Mutations in a nanobody against a colicin D immunity protein domain-containing protein

The target is a colicin D immunity protein domain-containing protein from Mycobacterium, and the sequence shown may be one domain of it.

Target sequence: MTNDDVSRDRTAYLRQLALDSLNSYGGGFADLERVDRDLKSIIRSLNDVADPSWTSSLLRLWGQLEIIYALALDEERFRLSEEDEAYVQGVIAELRAKLRGYNLPPVRDTDEETR

Starting nanobody sequence: EVQLVESGGGLVQAGGSLRLSCAASGSFGNVLLMRWYRQAPGKQRELVASIDNADRKFYVDSVKGRFTISRDNAENTLYLQMNSLKPEDTAVYYCWDFRRGGGLRKYWGQGTQVTVSS

Predicted complex (target, then binder):
Amino acid sequence: MTNDDVSRDRTAYLRQLALDSLNSYGGGFADLERVDRDLKSIIRSLNDVADPSWTSSLLRLWGQLEIIYALALDEERFRLSEEDEAYVQGVIAELRAKLRGYNLPPVRDTDEETR
Amino acid sequence: EVQLVESGGGLVQAGGSLRLSCAASGSFGNVLLMRWYRQAPGKQRELVASIDNADRKFYVDSVKGRFTISRDNAENTLYLQMNSLKPEDTAVYYCWDFRRGGGLRKYWGQGTQVTVSS
Repeated sequence: MTNDDVSRDRTAYLRQLALDSLNSYGGGFADLERVDRDLKSIIRSLNDVADPSWTSSLLRLWGQLEIIYALALDEERFRLSEEDEAYVQGVIAELRAKLRGYNLPPVRDTDEETR
Repeated sequence: EVQLVESGGGLVQAGGSLRLSCAASGSFGNVLLMRWYRQAPGKQRELVASIDNADRKFYVDSVKGRFTISRDNAENTLYLQMNSLKPEDTAVYYCWDFRRGGGLRKYWGQGTQVTVSS
């Protein structure tokens, strides 16, 4: 197994872990808190092994979840309004799309196909 | 400290257009989220539209397709373009922002009156 194979396998694992966290989002403050925390940790780990441009775009999207989380904490309601919930769902959808759209490098050295 | 000043309100006939502006003064801090709210007589203040620091926009259903929120970061100004105005859009419109500057801060404007006559 080459260093490229290890990085590819690590990226694929972390990507799926992030997708699992996002896919389990059911709404509300407690779920937002969990997803915010999970994604922060996972994206930080992705920075070590994946394309920096891609991981930076994930961090920016995570930042938008953090904005709503911070607002909910500041207001001490521990609830999301309908509007904030809709905003969060939209950001989560973009995060899923960005994660799914990442092109992993080929696993075999002799593979001539790209994608 | 930041002050938000709304302008552009007024009296307009149904079907008309108005553009509201919200100028921030005294601050070049990092805005995280900006919103327009409105309050009609006898009603609670309600969200109209939001824009975040990545230009992601949200509109309540009653204004979708008619209103456009936008922001000019160089001028530190928030806008609300209101087209196809209806009498039910009559309200005081408030600018709001949520920003980082020595901690998390929320600021409200004093409001601008929009009156839509039939």

The structures and the changes in binding described here are both computed, by a model that scores predicted interfaces, and neither has been measured.

The first candidate carries L33M/K106R, and it ranks better than the starting design, so both mutations are carried forward. In the start, Leu33 in CDR1 packs against target Ile67, and Lys106 in CDR3 forms salt bridges with target Asp74 and Glu75. Met33 keeps Ile67 and also reaches target Ile68 and Tyr87. Arg106 keeps both salt bridges, adds a side-chain hydrogen bond to the backbone of Asp74 and packs against target Leu71 and Glu75. Longer side chains that keep the character of the originals probably suit this mixed greasy and acidic surface, though the two contributions cannot be separated.

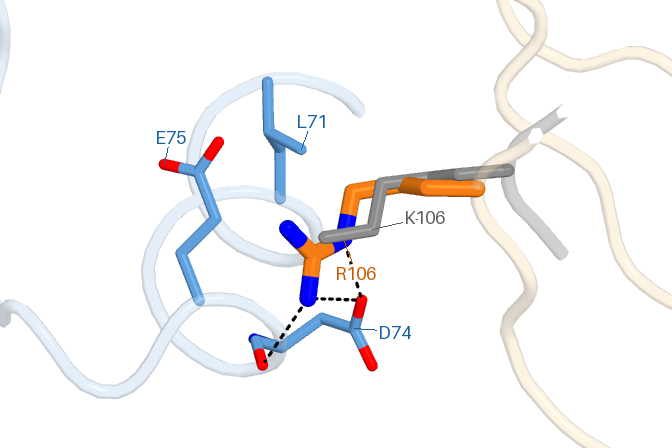
K106R in CDR3, with the old side chain in gray, the new one in orange and target residues Leu71, Asp74 and Glu75 in blue. In every panel, a dashed line is a polar contact in that particular model; the text goes by what most predictions agree on, which may be fewer bonds.

The next candidate combines R56E/F98L/L104F. It ranks far worse, and the parent stays as it was. In the parent, Arg56 in CDR2 forms a salt bridge with target Glu94, hydrogen-bonds to the backbone of target Gly90 and packs on Tyr87 and Val91. In CDR3, Phe98 covers target Ile67, Ala70, Leu71 and Asp74, while Leu104 sits on Ala70 and Asp74. The model finds no reliable placement for the variant, so its new contacts cannot be read. An acidic residue at 56 would be expected to repel Glu94, but the other two mutations may share the blame.

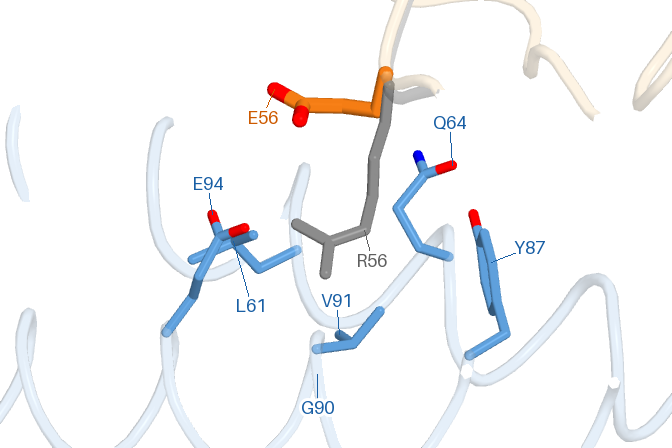
R56E laid onto the earlier design's pose, near target residues Leu61, Gln64, Tyr87, Gly90, Val91 and Glu94.

L32S/R35K/W96Y follows, and its predicted affinity is far lower, which leaves the parent in place. Leu32 and Arg35 belong to CDR1: the first packs on target Ile67, the second makes a salt bridge with target Asp84. Trp96, in CDR3, lies against target Leu71. None of the replacements can be placed with confidence. Lys35 keeps the positive charge, so loss of charge is not the explanation there. Serine and tyrosine are more polar than the residues they replace, which may weaken the greasy contacts, but no single mutation can be held responsible.

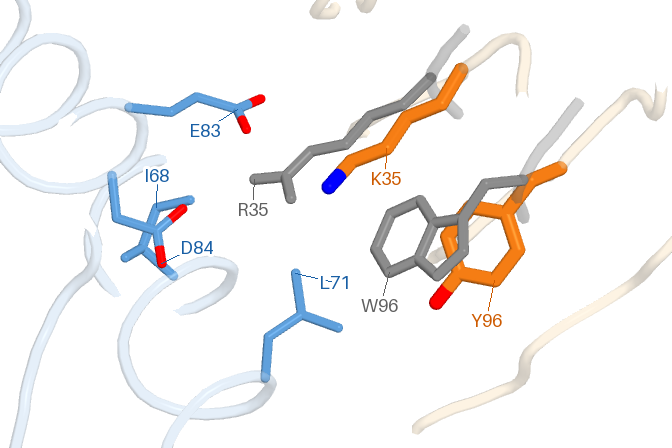
R35K and W96Y, shown with target residues Ile68, Leu71, Glu83 and Asp84.

With L32I/F98N, the modelled interface deteriorates badly, and the parent is kept. Leu32 is the CDR1 residue resting on target Ile67, and Phe98 is the CDR3 aromatic that spans Ile67, Ala70, Leu71 and Asp74. The variant has no dependable predicted pose. Ile32 is still greasy, whereas Asn98 puts a small polar group where a large aromatic ring had been. That makes F98N the likelier source of the loss, although the pair was only tested together.

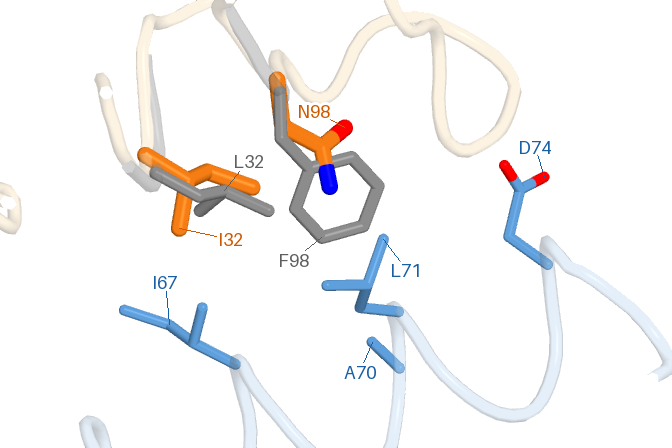
L32I and F98N laid onto the earlier design's pose, with target residues Ile67, Ala70, Leu71 and Asp74.

L104V is tried alone and is predicted to be harmless: the candidate ranks about level with the parent, which is retained. Leu104 in CDR3 packs on target Ala70 and Asp74. The shorter Val104 keeps only Asp74, and Met33 loses its contact with target Ile68. Since valine is still greasy, the position apparently tolerates a modest loss of bulk.

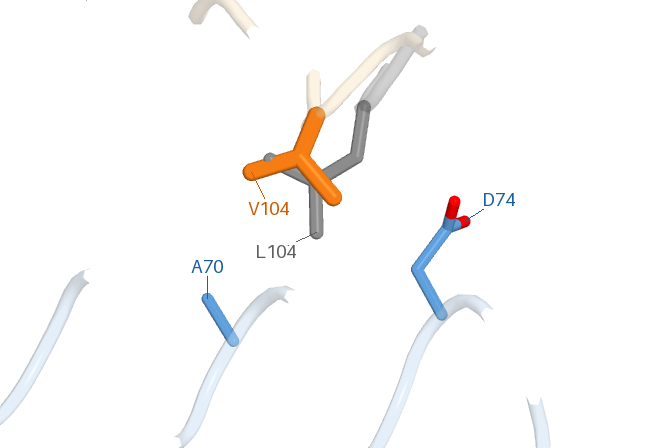
L104V in CDR3, beside target residues Ala70 and Asp74.

A54W, also a lone mutation, ranks better and becomes part of the parent. Ala54 in CDR2 only grazes target Gln64. Trp54 packs against target Arg60, Gly63, Gln64 and Ile67, and the neighboring Asp52 gains a contact with Ile67. A large aromatic side chain probably covers target surface that alanine is too small to reach. Because nothing else changed, the predicted gain belongs to this mutation.

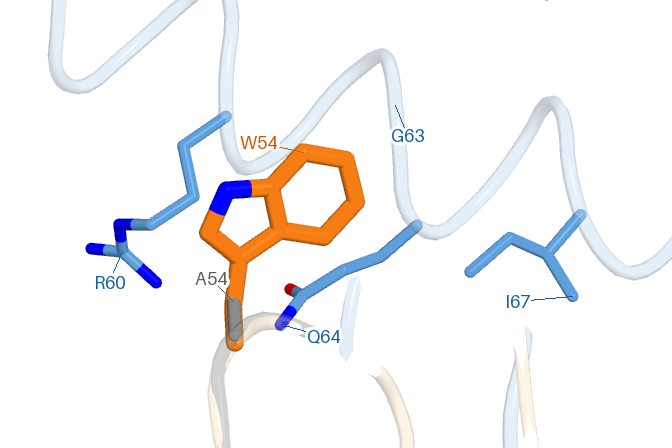
A54W in CDR2, with target residues Arg60, Gly63, Gln64 and Ile67.

F98T/R100N/L104G changes three CDR3 positions at once, and the result ranks far worse, so none of them is adopted. In the parent, Phe98 packs on target Ile67, Ala70 and Leu71, and Leu104 on Ala70 and Asp74, while Arg100 has only a marginal contact with target Glu66. The model gives no trustworthy pose for the variant. Threonine is smaller and more polar than phenylalanine, and glycine has no side chain at all, so the loop probably loses much of its greasy surface. How the loss divides among the three is unknown.

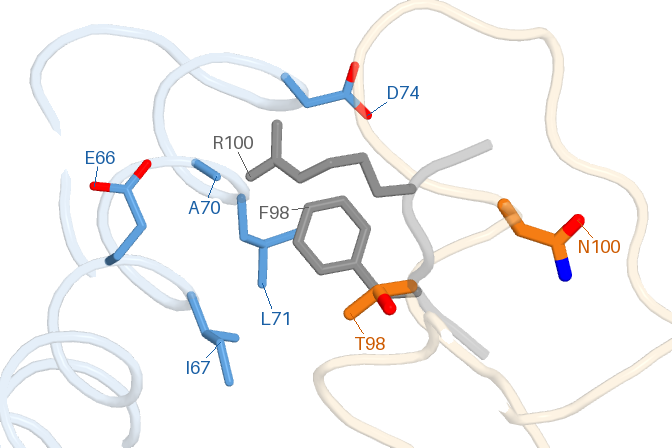
F98T and R100N laid onto the earlier design's pose, with target residues Glu66, Ile67, Ala70, Leu71 and Asp74.

W54A/F58Y/G102S is predicted to be strongly harmful, and the parent is unchanged. Here the complex can still be modelled. Ala54 falls back to a faint touch on target Gln64, giving up Arg60, Gly63 and Ile67. Tyr58, also in CDR2, packs on target Glu83 and Ala86 just as Phe58 does, and residue 102 in CDR3 has no lasting target contact before or after. Arg56 gains a hydrogen bond to Gln64, but Leu104 loses Ala70 and Arg106 loses its hydrogen bond to the backbone of Asp74. The missing tryptophan bulk is the most visible cause, in line with the gain from A54W, though the added hydroxyl of Tyr58 could also contribute.

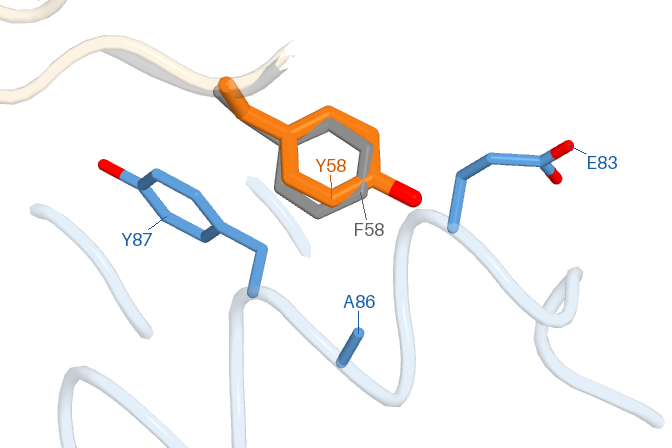
F58Y in CDR2, with target residues Glu83, Ala86 and Tyr87.

L32G/R56L/R106Y ranks far worse, so the parent holds. Leu32 packs on target Ile67. Arg56 holds target Glu94 by a salt bridge, hydrogen-bonds to the backbone of Gly90 and packs on Gln64, Tyr87 and Val91. Arg106 pairs with target Asp74 and Glu75, and also packs on Leu71. The variant's contacts cannot be modelled reliably. Two positive charges facing acidic residues disappear together, a plausible reason for the drop, and Gly32 removes a greasy side chain as well.

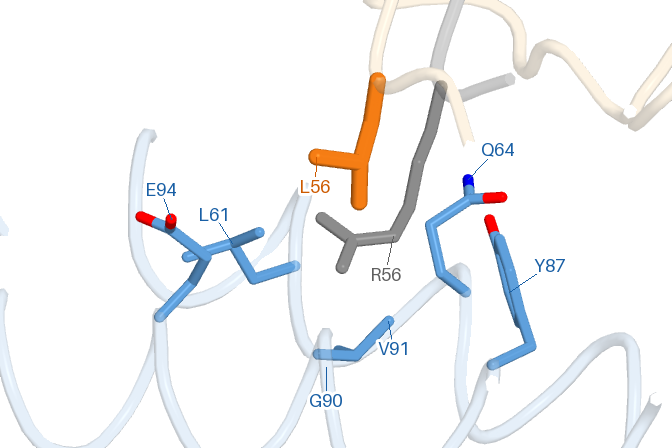
R56L in CDR2, with target residues Leu61, Gln64, Tyr87, Gly90, Val91 and Glu94.

R106L, a lone mutation, sends the predicted affinity far lower, and Arg106 is kept. Its salt bridges with target Asp74 and Glu75 vanish, as does the hydrogen bond to the backbone of Asp74, and Leu106 merely brushes target Leu71. Elsewhere, Asp52 exchanges its hydrogen bond to Gln64 and its contact with Ile67 for packing on Tyr87, and Met33 loses Ile68. Asn53 gains a hydrogen bond to Gln64 and Val60 a contact with Glu83, but these do not make up for the loss. A greasy side chain cannot replace the positive charge beside two acids, and here the effect is isolated.

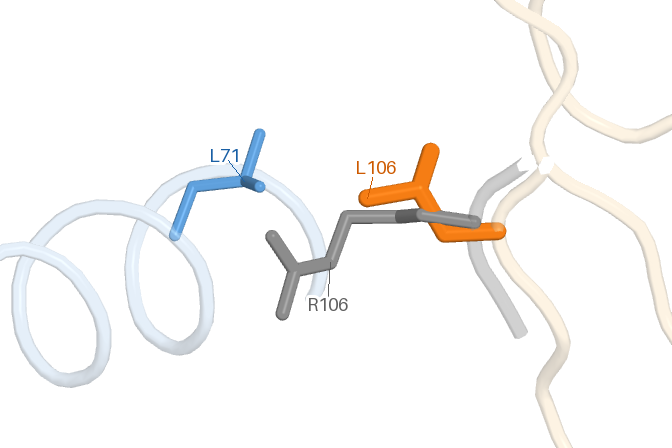
R106L in CDR3, with the old binder laid onto the new pose, near target residue Leu71.

The candidate with M33F/R56Q ranks far worse, leaving the parent as it stands. Met33 packs on target Ile67, Ile68 and Tyr87, and Arg56 makes its salt bridge with target Glu94 along with its contacts around Gly90. The model does not settle on a pose for the replacements. Gln56 remains polar but has no charge to pair with Glu94, which probably matters. Whether the aromatic ring of Phe33 also hurts cannot be told from this pair.

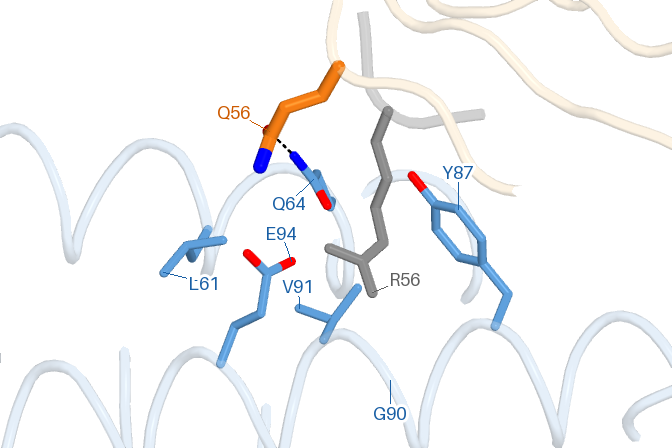
R56Q in CDR2, with target residues Leu61, Gln64, Tyr87, Gly90, Val91 and Glu94.

N53F/R56L places two greasy residues in CDR2, and the modelled interface again deteriorates badly; the parent is retained. Asn53 has only a slight contact with target Ile67, whereas Arg56 is tied to target Glu94 and Gly90 and packs on Gln64, Tyr87 and Val91. No confident arrangement emerges for the variant. As the parent has far more invested in Arg56, its lost charge is the likelier problem, but a harmful effect of Phe53 is not excluded.

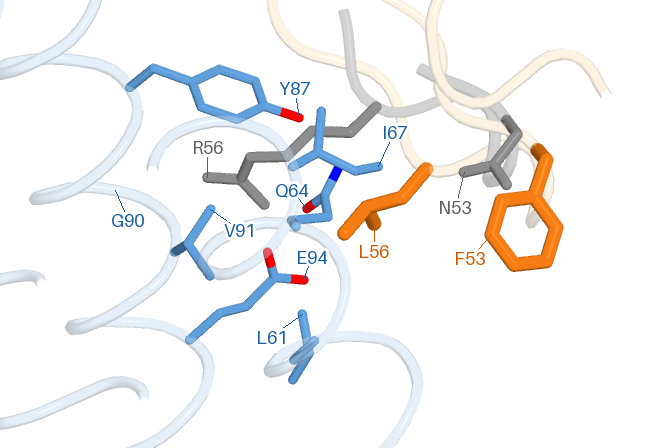
N53F and R56L, with target residues Leu61, Gln64, Ile67, Tyr87, Gly90, Val91 and Glu94.

L32H/R35K/R56D ranks far worse too, and it is not carried forward. This time the model docks the nanobody differently. His32 has no steady target contact. Lys35 leaves target Asp84, pairs with Glu94 instead, hydrogen-bonds to Gln64 and packs on Tyr87. Asp56 forms salt bridges with target Arg60 and Lys98. The reversed charge at 56 is a likely reason for the shift, since an acid suits basic partners better than Glu94. The new salt bridges do not rescue the predicted binding.

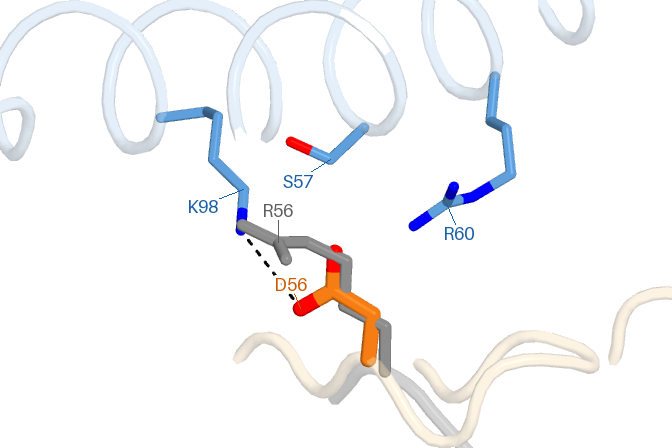
R56D, with the old binder laid onto the new pose, near target residues Ser57, Arg60 and Lys98.

L32F/R35Q/L104I is predicted to be very harmful, and the parent remains. Before the change, Leu32 packs on target Ile67, Arg35 forms a salt bridge with target Asp84, and Leu104 sits on Ala70 and Asp74. Afterwards there is no reliable pose to inspect. Gln35 has no charge to offer Asp84, which may be the main loss. Phe32 and Ile104 both stay greasy, so their part is harder to judge.

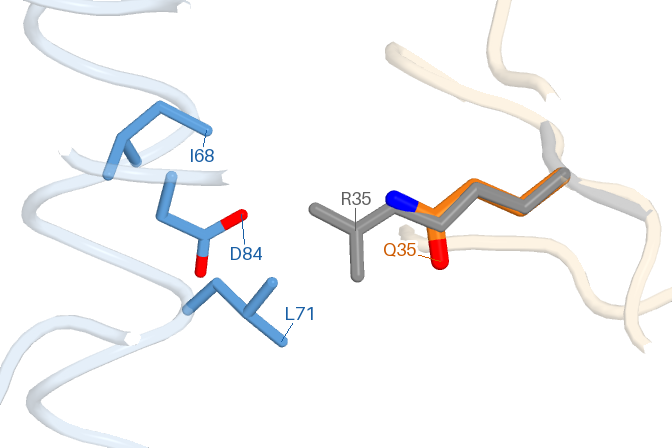
R35Q laid onto the earlier design's pose, with target residues Ile68, Leu71 and Asp84.

L32Y/R56N ranks far worse, and the parent does not change. Leu32 gives up its place on target Ile67 to a larger, more polar tyrosine, and Arg56 gives up its salt bridge with target Glu94 to a short, uncharged asparagine. The model cannot place either new residue with confidence. The missing charge at 56 again offers a reasonable explanation, though Tyr32 may add to the damage.

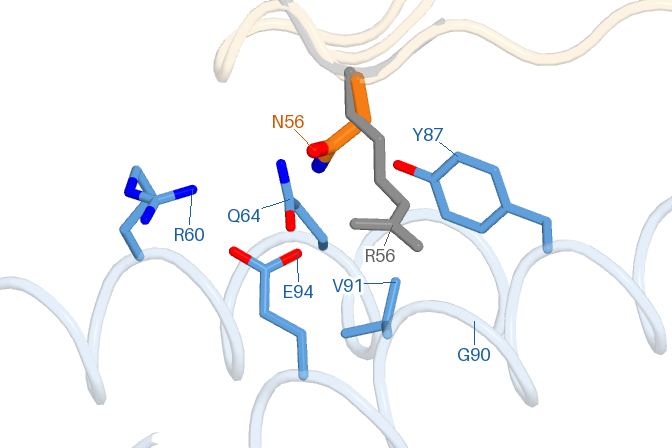
R56N laid onto the earlier design's pose, with target residues Arg60, Gln64, Tyr87, Gly90, Val91 and Glu94.

K57T/F58L/R105S ranks better, and all three mutations enter the parent. Position 57 in CDR2 and position 105 in CDR3 have no steady target contact either before or after. Leu58 keeps the packing of Phe58 on target Glu83 and Ala86 and adds Tyr87. Arg56 gains a hydrogen bond to Gln64 while losing the one to the backbone of Gly90. A flexible greasy side chain at 58 may fit this patch better than a ring, but the contacts do not show what K57T and R105S contribute.

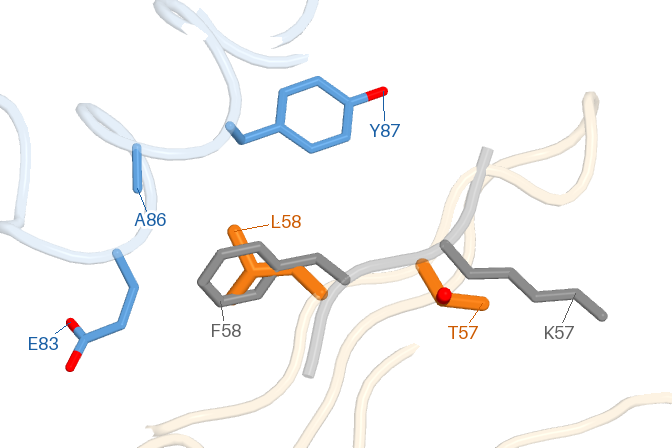
K57T and F58L in CDR2, with target residues Glu83, Ala86 and Tyr87.

M33W/L58Y/R106N, tested on this updated parent, ranks far worse and is set aside. Met33 packs on target Ile67, Ile68 and Tyr87, Leu58 on Glu83, Ala86 and Tyr87, and Arg106 pairs with Asp74 while packing on Leu71 and Glu75. The replacements have no dependable pose. Asn106 lacks the positive charge, and the isolated R106L result suggests that this alone could be costly. The effects of Trp33 and Tyr58 remain unresolved.

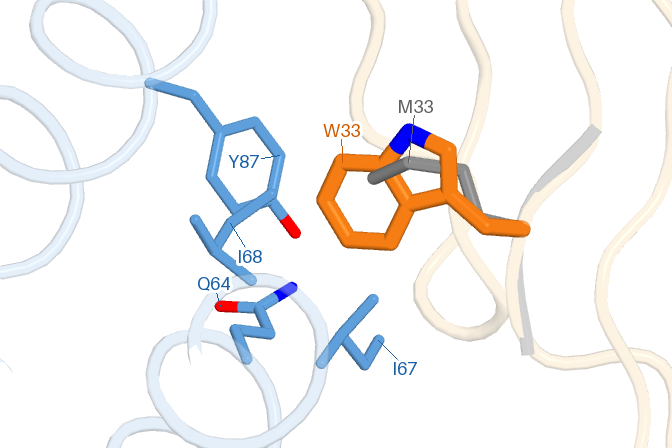
M33W laid onto the earlier design's pose, with target residues Gln64, Ile67, Ile68 and Tyr87.

L32I/D52N also has a far lower predicted affinity, and the parent is kept. Leu32 packs on target Ile67, while Asp52 in CDR2 hydrogen-bonds to target Gln64 and Tyr87 and packs on Ile67. The model offers no confident pose for the pair. Asn52 is close to aspartate in size but lacks its negative charge, which may weaken those polar contacts. Ile32 is a milder change on paper, yet it cannot be cleared, since it has only been seen alongside another mutation.

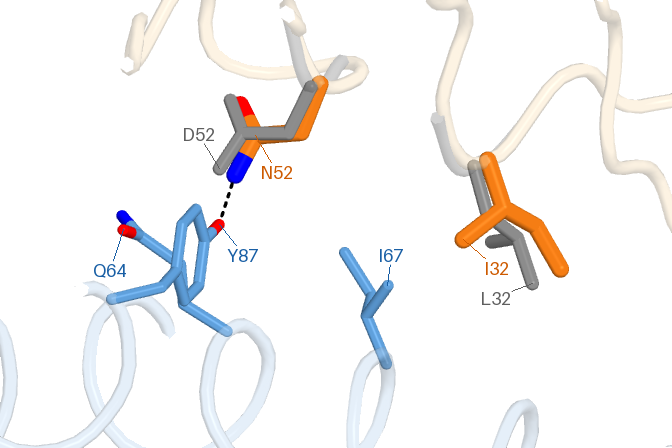
L32I and D52N, with target residues Gln64, Ile67 and Tyr87.

The overall best is therefore the parent that carries L33M, A54W, K57T, F58L, R105S and K106R. It ranks far better than the starting design, and its predicted interface is confident.

Final nanobody sequence: EVQLVESGGGLVQAGGSLRLSCAASGSFGNVLMMRWYRQAPGKQRELVASIDNWDRTLYVDSVKGRFTISRDNAENTLYLQMNSLKPEDTAVYYCWDFRRGGGLSRYWGQGTQVTVSS

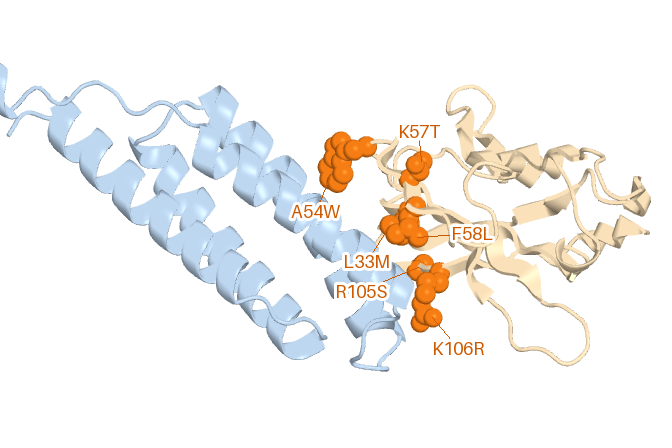
The whole final complex, with the target in pale blue, the binder in pale orange and the side chains that differ from the start as orange spheres.

What the predictions favor for this target is a greasy center with positive charges placed against its acids. The clearest lessons come from mutations tested alone. Position 106 wants arginine: it pairs with target Asp74, and leucine there is strongly harmful. Position 54 wants a broad aromatic such as tryptophan, to cover target Arg60, Gly63, Gln64 and Ile67. Position 104 accepts either leucine or valine against Asp74.

Other lessons are less certain, because the mutations came in groups. Position 56 appears to need arginine, which reaches target Glu94, Gln64, Tyr87 and Val91; every acidic, neutral polar or greasy replacement appeared in a candidate that ranked far worse. Arginine at 35, facing target Asp84, is also best kept, and the two lysine candidates suggest that charge alone may not be enough there. Leucine at 32, methionine at 33, tryptophan at 96 and phenylalanine at 98 form the greasy contacts with target Ile67, Ile68, Ala70 and Leu71, and no candidate that changed any of them from these residues ranked well. Leucine at 58 looks preferable to phenylalanine or tyrosine against target Glu83, Ala86 and Tyr87, and aspartate at 52 is worth keeping for Gln64 and Tyr87.

The things to avoid are acidic or uncharged residues facing target Asp74, Asp84 and Glu94, and small or polar residues over the greasy center. Changing several contact residues at once is also risky, and it hides which one did the harm.